Client: Which surface of the target does this antibody Fv cover? The target is Drosophila large ribosomal subunit protein uL10m (mRpL10): RGKINIQRPKAPHYERARVVAVTQPKYPELPKAKSCFKTRAERTQQQQENPYNEIIAREVRNWLDHSRLVAFFHLSSITADDIFRVRVQLHKQNLHLKSYGSKIIEQAVKNTRYEAIVPLFHSNHCIVFSPDPEKTAALLRIVRRVPQMVLLGGIVEETMLSRNQLVAYAQMPGLHAVQAQLVQTLSQAPGHLIQQLQAHQNSFVQVLDVHAKNQMNEETPKST

The starting design is: VH: QVELVQSGAEVKKPGESLKISCKGSGYSFDDYWIGWVRQAPGKGLEWMGIIDPSDSYTRYSPSFQGQVTISADKSISTAYLQWSSLKASDTAMYYCARDEGIYDSYYFDYWGQGTLVTVSS VL: DIALTQPASVSGSPGQSITISCTGTSSDVGGYNYVSWYQQHPGKAPKLMIYEVSNRPSGVSNRFSGSKSGNTASLTISGLQAEDEADYYCSSYTSSSTPYVFGGGTKLTVL

Modelled complex:
């Protein structure tokens, strides 16, 4: 019974070569110019090099460079009418609601200090930009009425803030309010002026210290 | 210095209308929301609804939808709670309370002194 | 509609620590960090003691602290004093249609 080696047809090595040759091309080896049919890799590469995507990525870079307030949101299912109404409300406050594809965001922040934001855009999202960081409170008042927008964090004065830090930032008195308190203090007793100026200075220093630490962390952000 | 001052106690009969008020002072009234909370005698707190005075955006608890009207007049820093036809079961203490009205704000930081409404025949 | 579950009463002696529980579900206390606590003395309006699970507003003693584990939030009062005797209510966000749901309240007695 032996092993008359029908397997001797090292046929596997010769027929293997034929089988490999038959199955080797996963796609037709048609001339690419004539087929008009492109592989998935070529389509993906072609889309990545699309000049339209670069134009939009440049827009995102311009928004990031010229906005002193940037807020990132996860966006749940929302109707087009509702999101449009939110966009209009935000625009009245100089707040600009935008949505971009994650690939375009990656292009826009490549080789910038903001590369760490890319993971935020793997889910449905939107971004709010503004040149006016004092509009953070107005932003949070508007989105309070929009349960489909979930705050992820933001950037204020080039400092990355967590969700909780951004909400806390929105609740701080503005410089105008501090100046008004100083005027009232000066019109009262001179003896108390030094103590109240020191209290405001200490509060102001604490805000500046947080800001400086955040900028230091932002210039050397840890990848996560 | 934040203060919410409510209108005085009311004694009413079933079927009468009533409008009670809550006047805010010491802050920018239309930057914050005003909620209304009911407390029946010897019972706990129940949220009734809330209003943004800046544009009168209003939300009602499902338990009170259609039974009361919440409104505000931001020019006089005043919010209102109104019944068109009182029932004996409306006898309760009614509080107005302030919410910051921003993202993540779901708490009342300042409360009015309350308005006792008594509805009896 | 849906009330958060609190014990009807708790008691403690001056100087002790006590804890008041507030039990909800994974859809409210367990699902969000929007739990607040209010103190109400007899005949008075409620006063905010804790917001967002563990934050104290300005002017609230650091003897009051808040925490959460699973579907249960807790208010802890350390160094119990006679003036702490009051009713305590928790509140939680549940949904956009019911952003404020109160517990049934807990009467704290200082022995």
């Amino acid at each position: 019974r032996g092993k008359i080696n029908i397997q001797r047809p090292k046929a596997p090595h010769y027929e293997r070569a034929r089988v490999v040759a038959v199955t080797q091309p996963k796609y037709p080896e048609l001339p690419k110019a004539k087929s008009c049919f492109k592989t998935r890799a070529e389509r993906t590469q072609q889309q990545q090099e699309n000049p339209y995507n670069e134009i939009i990525a440049r827009e995102v870079r311009n928004w990031l460079d010229h906005s002193r307030l940037v807020a990132f949101f996860h966006l749940s299912s929302i109707t087009a009418d509702d999101i449009f109404r939110v966009r209009v409300q935000l625009h009245k406050q100089n707040l600009h609601l935008k949505s971009y594809g994650s690939k375009i965001i990656e292009q826009a922040v490549k080789n910038t200090r903001y590369e760490a934001i890319v993971p935020l855009f793997h889910s449905n999202h939107c971004i709010v930009f503004s040149p006016d960081p004092e509009k953070t409170a107005a932003l949070l008042r508007i989105v309070r009425r929009v349960p489909q927008m979930v705050l992820l964090g933001g950037i204020v004065e080039e400092t990355m803030l967590s969700r909780n830090q951004l909400v806390a930032y929105a609740q701080m008195p503005g410089l105008h309010a501090v100046q008004a308190q100083l005027v009232q203090t000066l019109s009262q007793a001179p003896g108390h002026l030094i103590q109240q100026l020191q209290a405001h200075q200490n509060s102001f220093v604490q805000v500046l210290d947080v800001h400086a630490k955040n900028q230091m962390n932002e210039e050397t952000p840890k990848s996560t | 210095q934040v203060e919410l001052v409510q209108s005085g106690a009311e004694v009413k009969k079933p079927g009468e209308s009533l409008k009670i008020s809550c006047k805010g002072s010491g802050y920018s009234f239309d930057d914050y929301w005003i909620g209304w909370v009911r407390q029946a005698p010897g019972k706990g707190l129940e949220w009734m609804g809330i209003i943004d005075p800046s544009d009168s955006y209003t939300r009602y608890s499902p338990s009170f939808q259609g039974q009361v009207t919440i409104s505000a007049d931001k020019s006089i820093s005043t919010a209102y709670l109104q019944w068109s036809s009182l029932k004996a079961s409306d006898t309760a203490m009614y509080y107005c309370a302030r919410d910051e009205g921003i993202y993540d704000s779901y708490y009342f930081d300042y409360w009015g002194q309350g308005t006792l409404v008594t509805v009896s025949s | 509609d849906i009330a958060l579950t609190q014990p009807a009463s708790v008691s403690g002696s001056p100087g002790q620590s006590i804890t008041i529980s507030c039990t909800g579900t994974s859809s409210d206390v367990g699902g969000y960090n929007y739990v607040s606590w209010y103190q109400q003395h007899p005949g008075k309006a409620p006063k905010l003691m804790i917001y967002e699970v563990s934050n104290r507003p300005s002017g609230v003693s650091n003897r009051f602290s808040g925490s959460k584990s699973g579907n249960t939030a807790s208010l802890t009062i350390s160094g119990l004093q006679a003036e702490d005797e009051a009713d305590y209510y928790c509140s939680s966000y549940t949904s956009s249609s019911t952003p404020y749901v109160f517990g049934g309240g807990t009467k704290l007695t200082v022995l």

Consultant: An arginine-rich helix and its surroundings. With each chain numbered sequentially, heavy-chain W33 lies against target R144 and R145, heavy-chain D52 and D55 form salt bridges with R145, and heavy-chain I102 and Y103 cover a hydrophobic patch around target L140. Nothing here is measured; all structures and binding effects are model predictions.

Client: Does heavy-chain D30T/S105W with light-chain T94D improve or worsen binding?

Consultant: It worsens predicted binding greatly. Of these positions, only heavy-chain S105 makes steady contact, through a backbone hydrogen bond to target R144. Tryptophan may crowd that spot, but the candidate cannot be placed reliably, so the cause is uncertain.

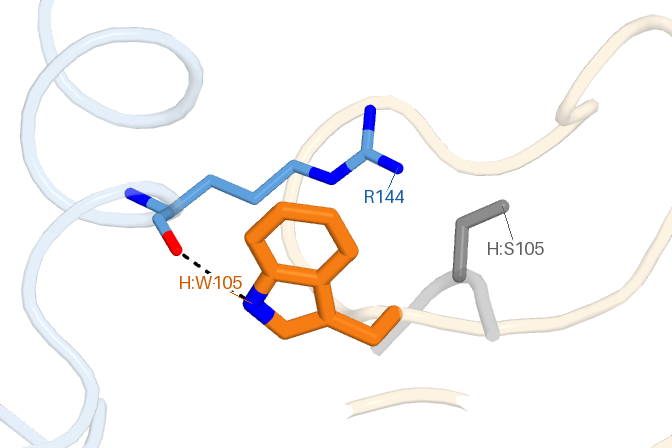
Heavy-chain S105W with target R144; the old side chain is gray, the new orange and the target blue. The close-ups each come from a single predicted structure, whose polar contacts are dashed; only those that persist from model to model count as bonds in the text.

Client: Is heavy-chain D30T/R59W with light-chain T94D harmful or helpful?

Consultant: Very harmful, the model suggests. None of the replaced residues steadily touches the target, and no trustworthy pose emerges, so contacts don't explain it.

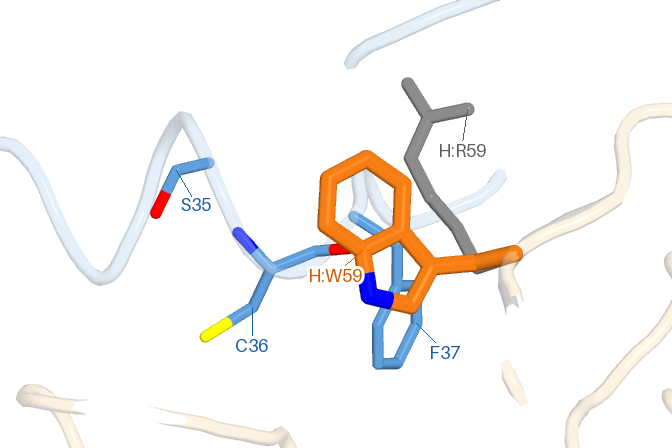
Heavy-chain R59W with target S35, C36 and F37.

Client: Does heavy-chain D30T/S54W with light-chain T94D enhance binding?

Consultant: No, predicted binding falls sharply. Again the original residues lack steady contacts and the new pose is unreliable. Either the recurring mutations or each added tryptophan could be responsible. The starting design remains the parent.

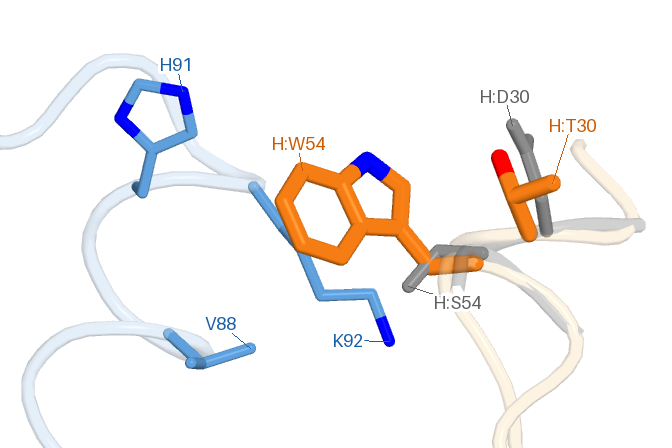
Heavy-chain D30T/S54W with target V88, H91 and K92.

Client: Compare heavy-chain S54E/D104E plus light-chain Y32D with the parent: which binds more tightly?

Consultant: The candidate is predicted to, slightly, and becomes the parent. Heavy-chain E54 brings a negative charge just within reach of target K92, heavy-chain E104 keeps the salt bridge to target R163, and light-chain position 32 still has no steady contact. The pose shifts, rearranging hydrogen bonds around target R144, so no single mutation earns the credit.

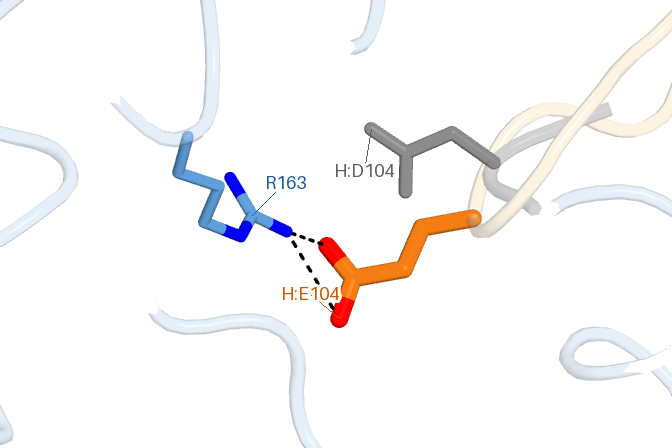
Heavy-chain D104E with target R163.

Client: Does heavy-chain D30T/D52W/D99E improve or worsen binding?

Consultant: It is predicted to worsen it severely. In the parent, heavy-chain D52 pairs with target R145, and heavy-chain D99 with target R144. Disturbing either salt bridge could be costly, though there is no dependable pose to inspect.

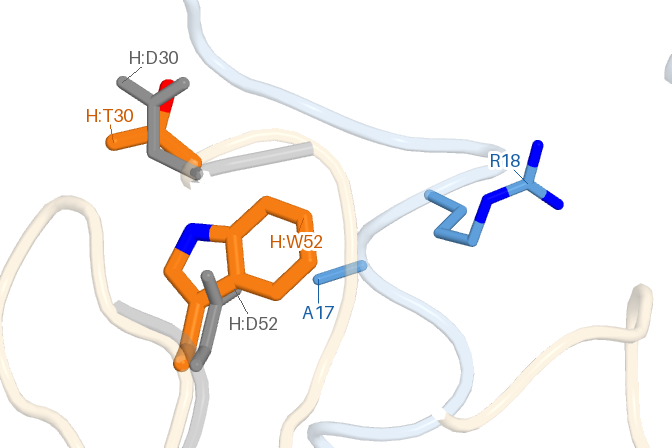
Heavy-chain D30T/D52W with target A17 and R18.

Client: Is heavy-chain D52Y/E54G/E104D harmful or helpful?

Consultant: Helpful, by prediction, so it is the new parent. Heavy-chain position 52 trades its salt bridge for packing against target Q89 and I142, suggesting that a ring suits this partly hydrophobic spot. Heavy-chain G54 only grazes the target, and heavy-chain D104 still pairs with target R163. In the shifted pose, heavy-chain D31 and W33 gain hydrogen bonds to target Q93 and the R141 backbone, respectively.

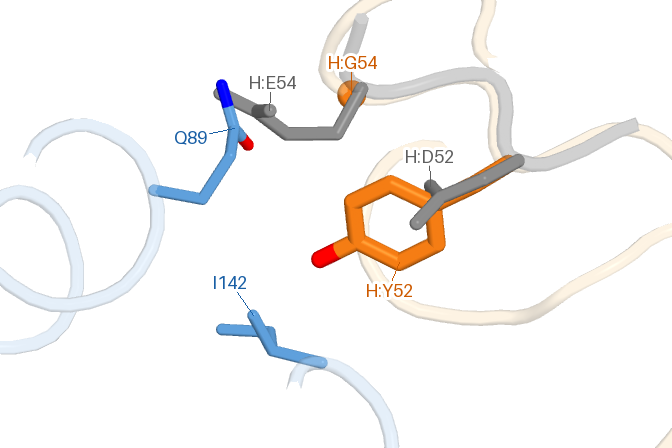
Heavy-chain D52Y/E54G with target Q89 and I142.

Client: Does heavy-chain W33Q with light-chain N55K enhance binding?

Consultant: No, it greatly reduces computed binding. Heavy-chain W33 rests against target R144 and R145 and bonds to the R141 backbone; glutamine offers just a hydrogen bond to R144. Light-chain K55 merely brushes target Q171. Losing the broad ring against the arginines is the likelier cause.

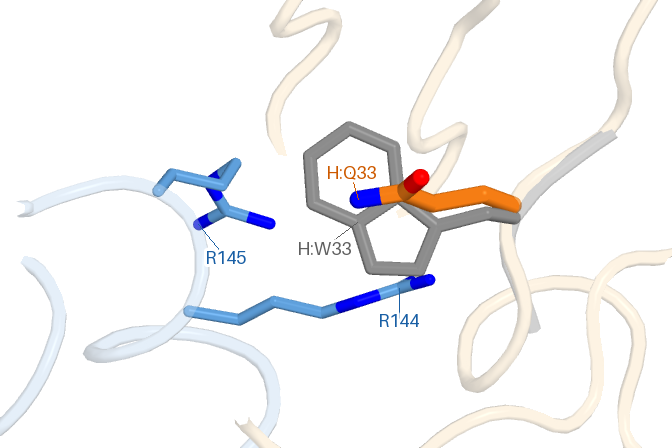
Heavy-chain W33Q with target R144 and R145.

Client: Which binds more tightly, heavy-chain D30T/D99E/E100P or the parent?

Consultant: The parent, by a wide predicted margin. Among the replaced residues, only heavy-chain D99 holds the target, at R144. Glutamate's extra length may misplace that charge, or proline may distort the loop; the candidate's pose is too uncertain to say.

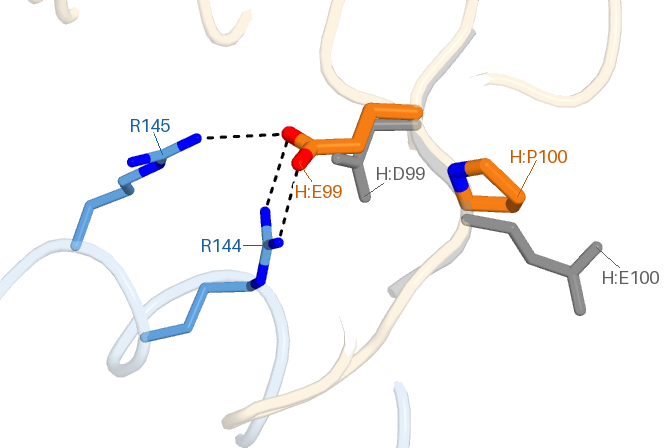
Heavy-chain D99E/E100P with target R144 and R145.

Client: Does heavy-chain Y52W/G54E/D104E improve or worsen binding?

Consultant: It improves modelled binding and is carried forward. Heavy-chain W52 keeps the packing against target Q89 and I142 and adds a hydrogen bond to Q89. Heavy-chain E54, where glycine hardly made contact, bonds to target Q89 and forms a salt bridge with K92. These gains seem to outweigh heavy-chain E104 losing its hold on target R163 as the pose shifts.

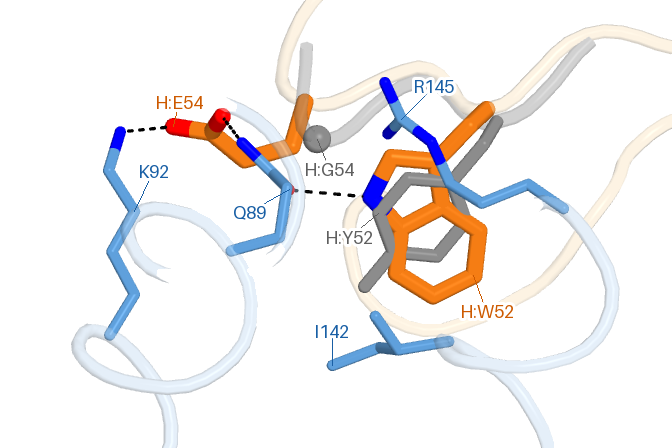
Heavy-chain Y52W/G54E with target Q89, K92, I142 and R145.

Client: Is heavy-chain D30T with light-chain P99V harmful or helpful?

Consultant: Neither, going by the prediction. Both positions lack steady contacts before and after. Elsewhere, new packing against target R141 may offset lost contacts with R144 and P147.

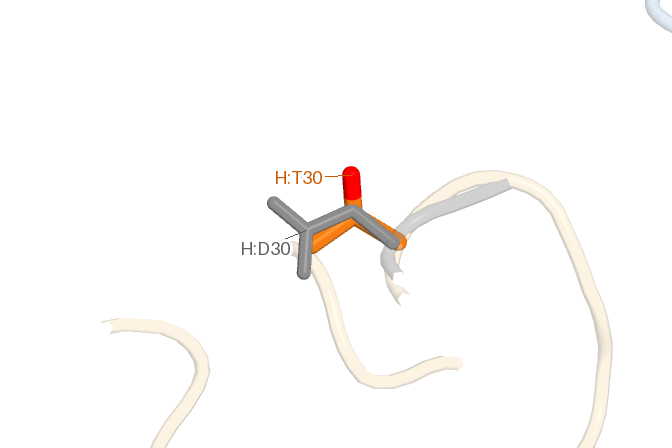
Heavy-chain D30T, with no target residue close enough to draw.

Client: Does heavy-chain D30T with light-chain T98Y enhance binding?

Consultant: No, expected binding is essentially unaltered. The pose moves, but neither the old nor the new side chains engage the target steadily.

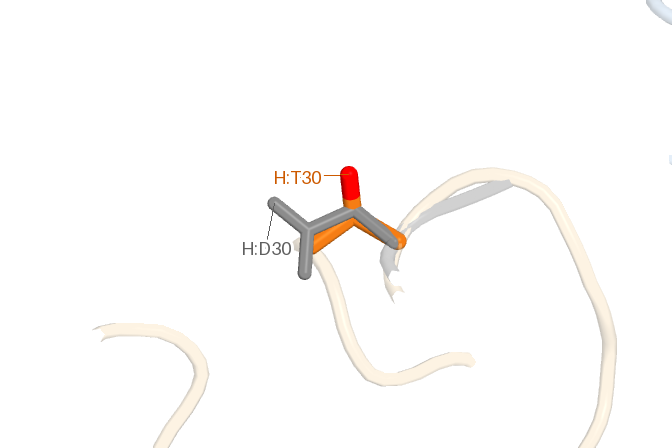
Heavy-chain D30T, with no target residue nearby.

Client: Compare heavy-chain D30T plus light-chain N33Y with the parent: which binds more tightly?

Consultant: Neither; they look equivalent in the model. The tyrosine, like the asparagine, finds no lasting partner, and light-chain S96 slips off target P147 at little apparent cost.

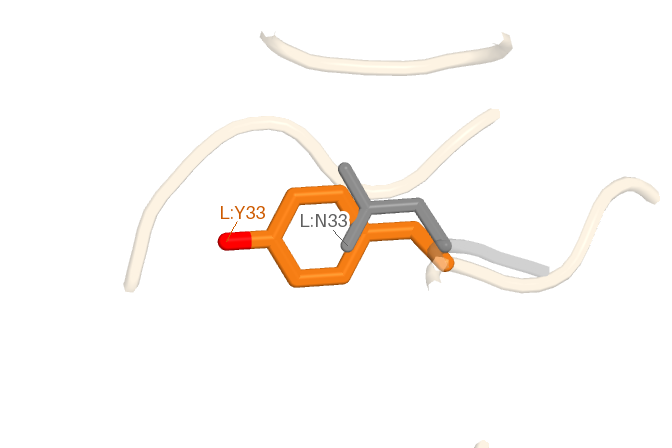
Light-chain N33Y, with no target residue in drawing range.

Client: Does heavy-chain D30T with light-chain P99H improve or worsen binding?

Consultant: Neither; the prediction looks neutral. Histidine, like proline and valine, makes no steady contact here, and the contacts exchanged elsewhere match those seen with valine.

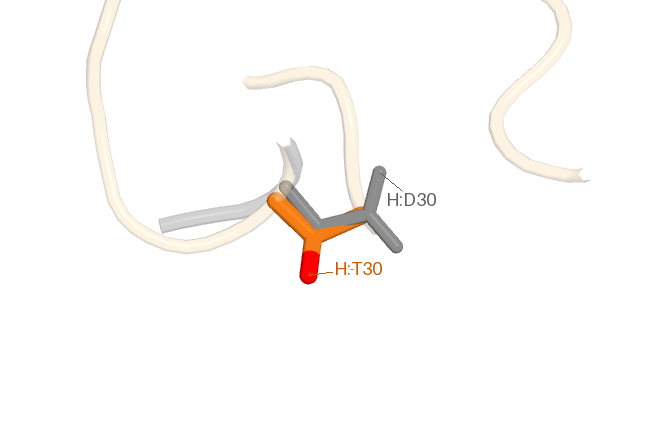
Heavy-chain D30T, with no target residue near enough to show.

Client: Is heavy-chain E100M with light-chain S96W harmful or helpful?

Consultant: Neither, as computed, so the parent stays. Light-chain W96 extends serine's contact with target P147 to R144 and R145, but light-chain Y100 loses its hydrogen bond to R144, perhaps cancelling the gain. Heavy-chain position 100 has no steady contact either way.

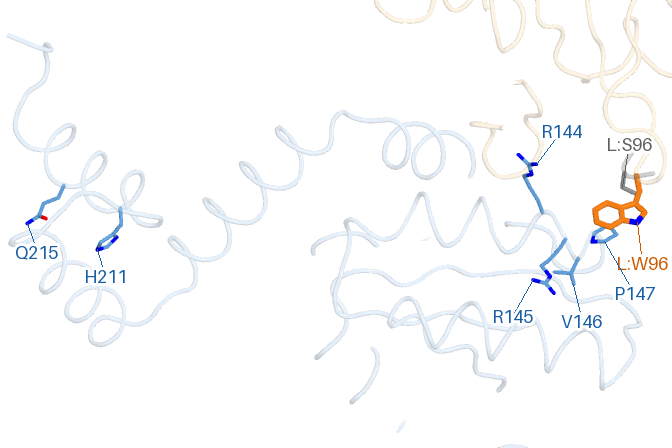
Light-chain S96W with target residues including R144, R145 and P147.

Client: Which design is best overall?

Consultant: The one carrying heavy-chain D52W/S54E/D104E and light-chain Y32D, predicted to bind far better than the start: VH: QVELVQSGAEVKKPGESLKISCKGSGYSFDDYWIGWVRQAPGKGLEWMGIIWPEDSYTRYSPSFQGQVTISADKSISTAYLQWSSLKASDTAMYYCARDEGIYESYYFDYWGQGTLVTVSS VL: DIALTQPASVSGSPGQSITISCTGTSSDVGGDNYVSWYQQHPGKAPKLMIYEVSNRPSGVSNRFSGSKSGNTASLTISGLQAEDEADYYCSSYTSSSTPYVFGGGTKLTVL

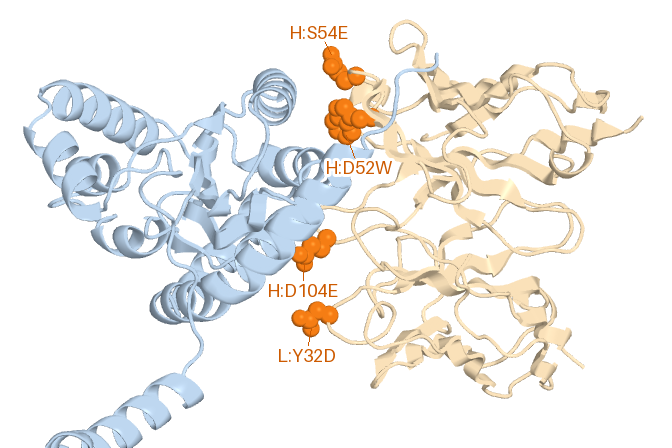
The final complex, target pale blue and binder pale orange, with side chains that differ from the start as orange spheres.

Client: What does this target want from a binder?

Consultant: The predictions favor aromatic rings and acids around target R144 and R145: heavy-chain W33, Y57 and Y106 for packing, and heavy-chain D55 and D99 for salt bridges. Heavy-chain I102 and Y103 supply hydrophobic bulk against target L140 and V167.

They also favor tryptophan at heavy-chain 52, against target Q89 and I142; that mutation alone separates the best design from the first improved parent. Glutamate at heavy-chain 54 appears to complement target K92, though its effect is never isolated.

They argue against heavy-chain W33Q and D99E, although both come with other mutations. Heavy-chain D30T looks harmless in the neutral candidates and D52W is favorable, leaving D99E as the likely problem when those three are combined. Light-chain T94D is also suspect, but cannot be separated from the accompanying tryptophans. Adding bulk at light-chain 33, 96 or 98 brings no evident predicted gain.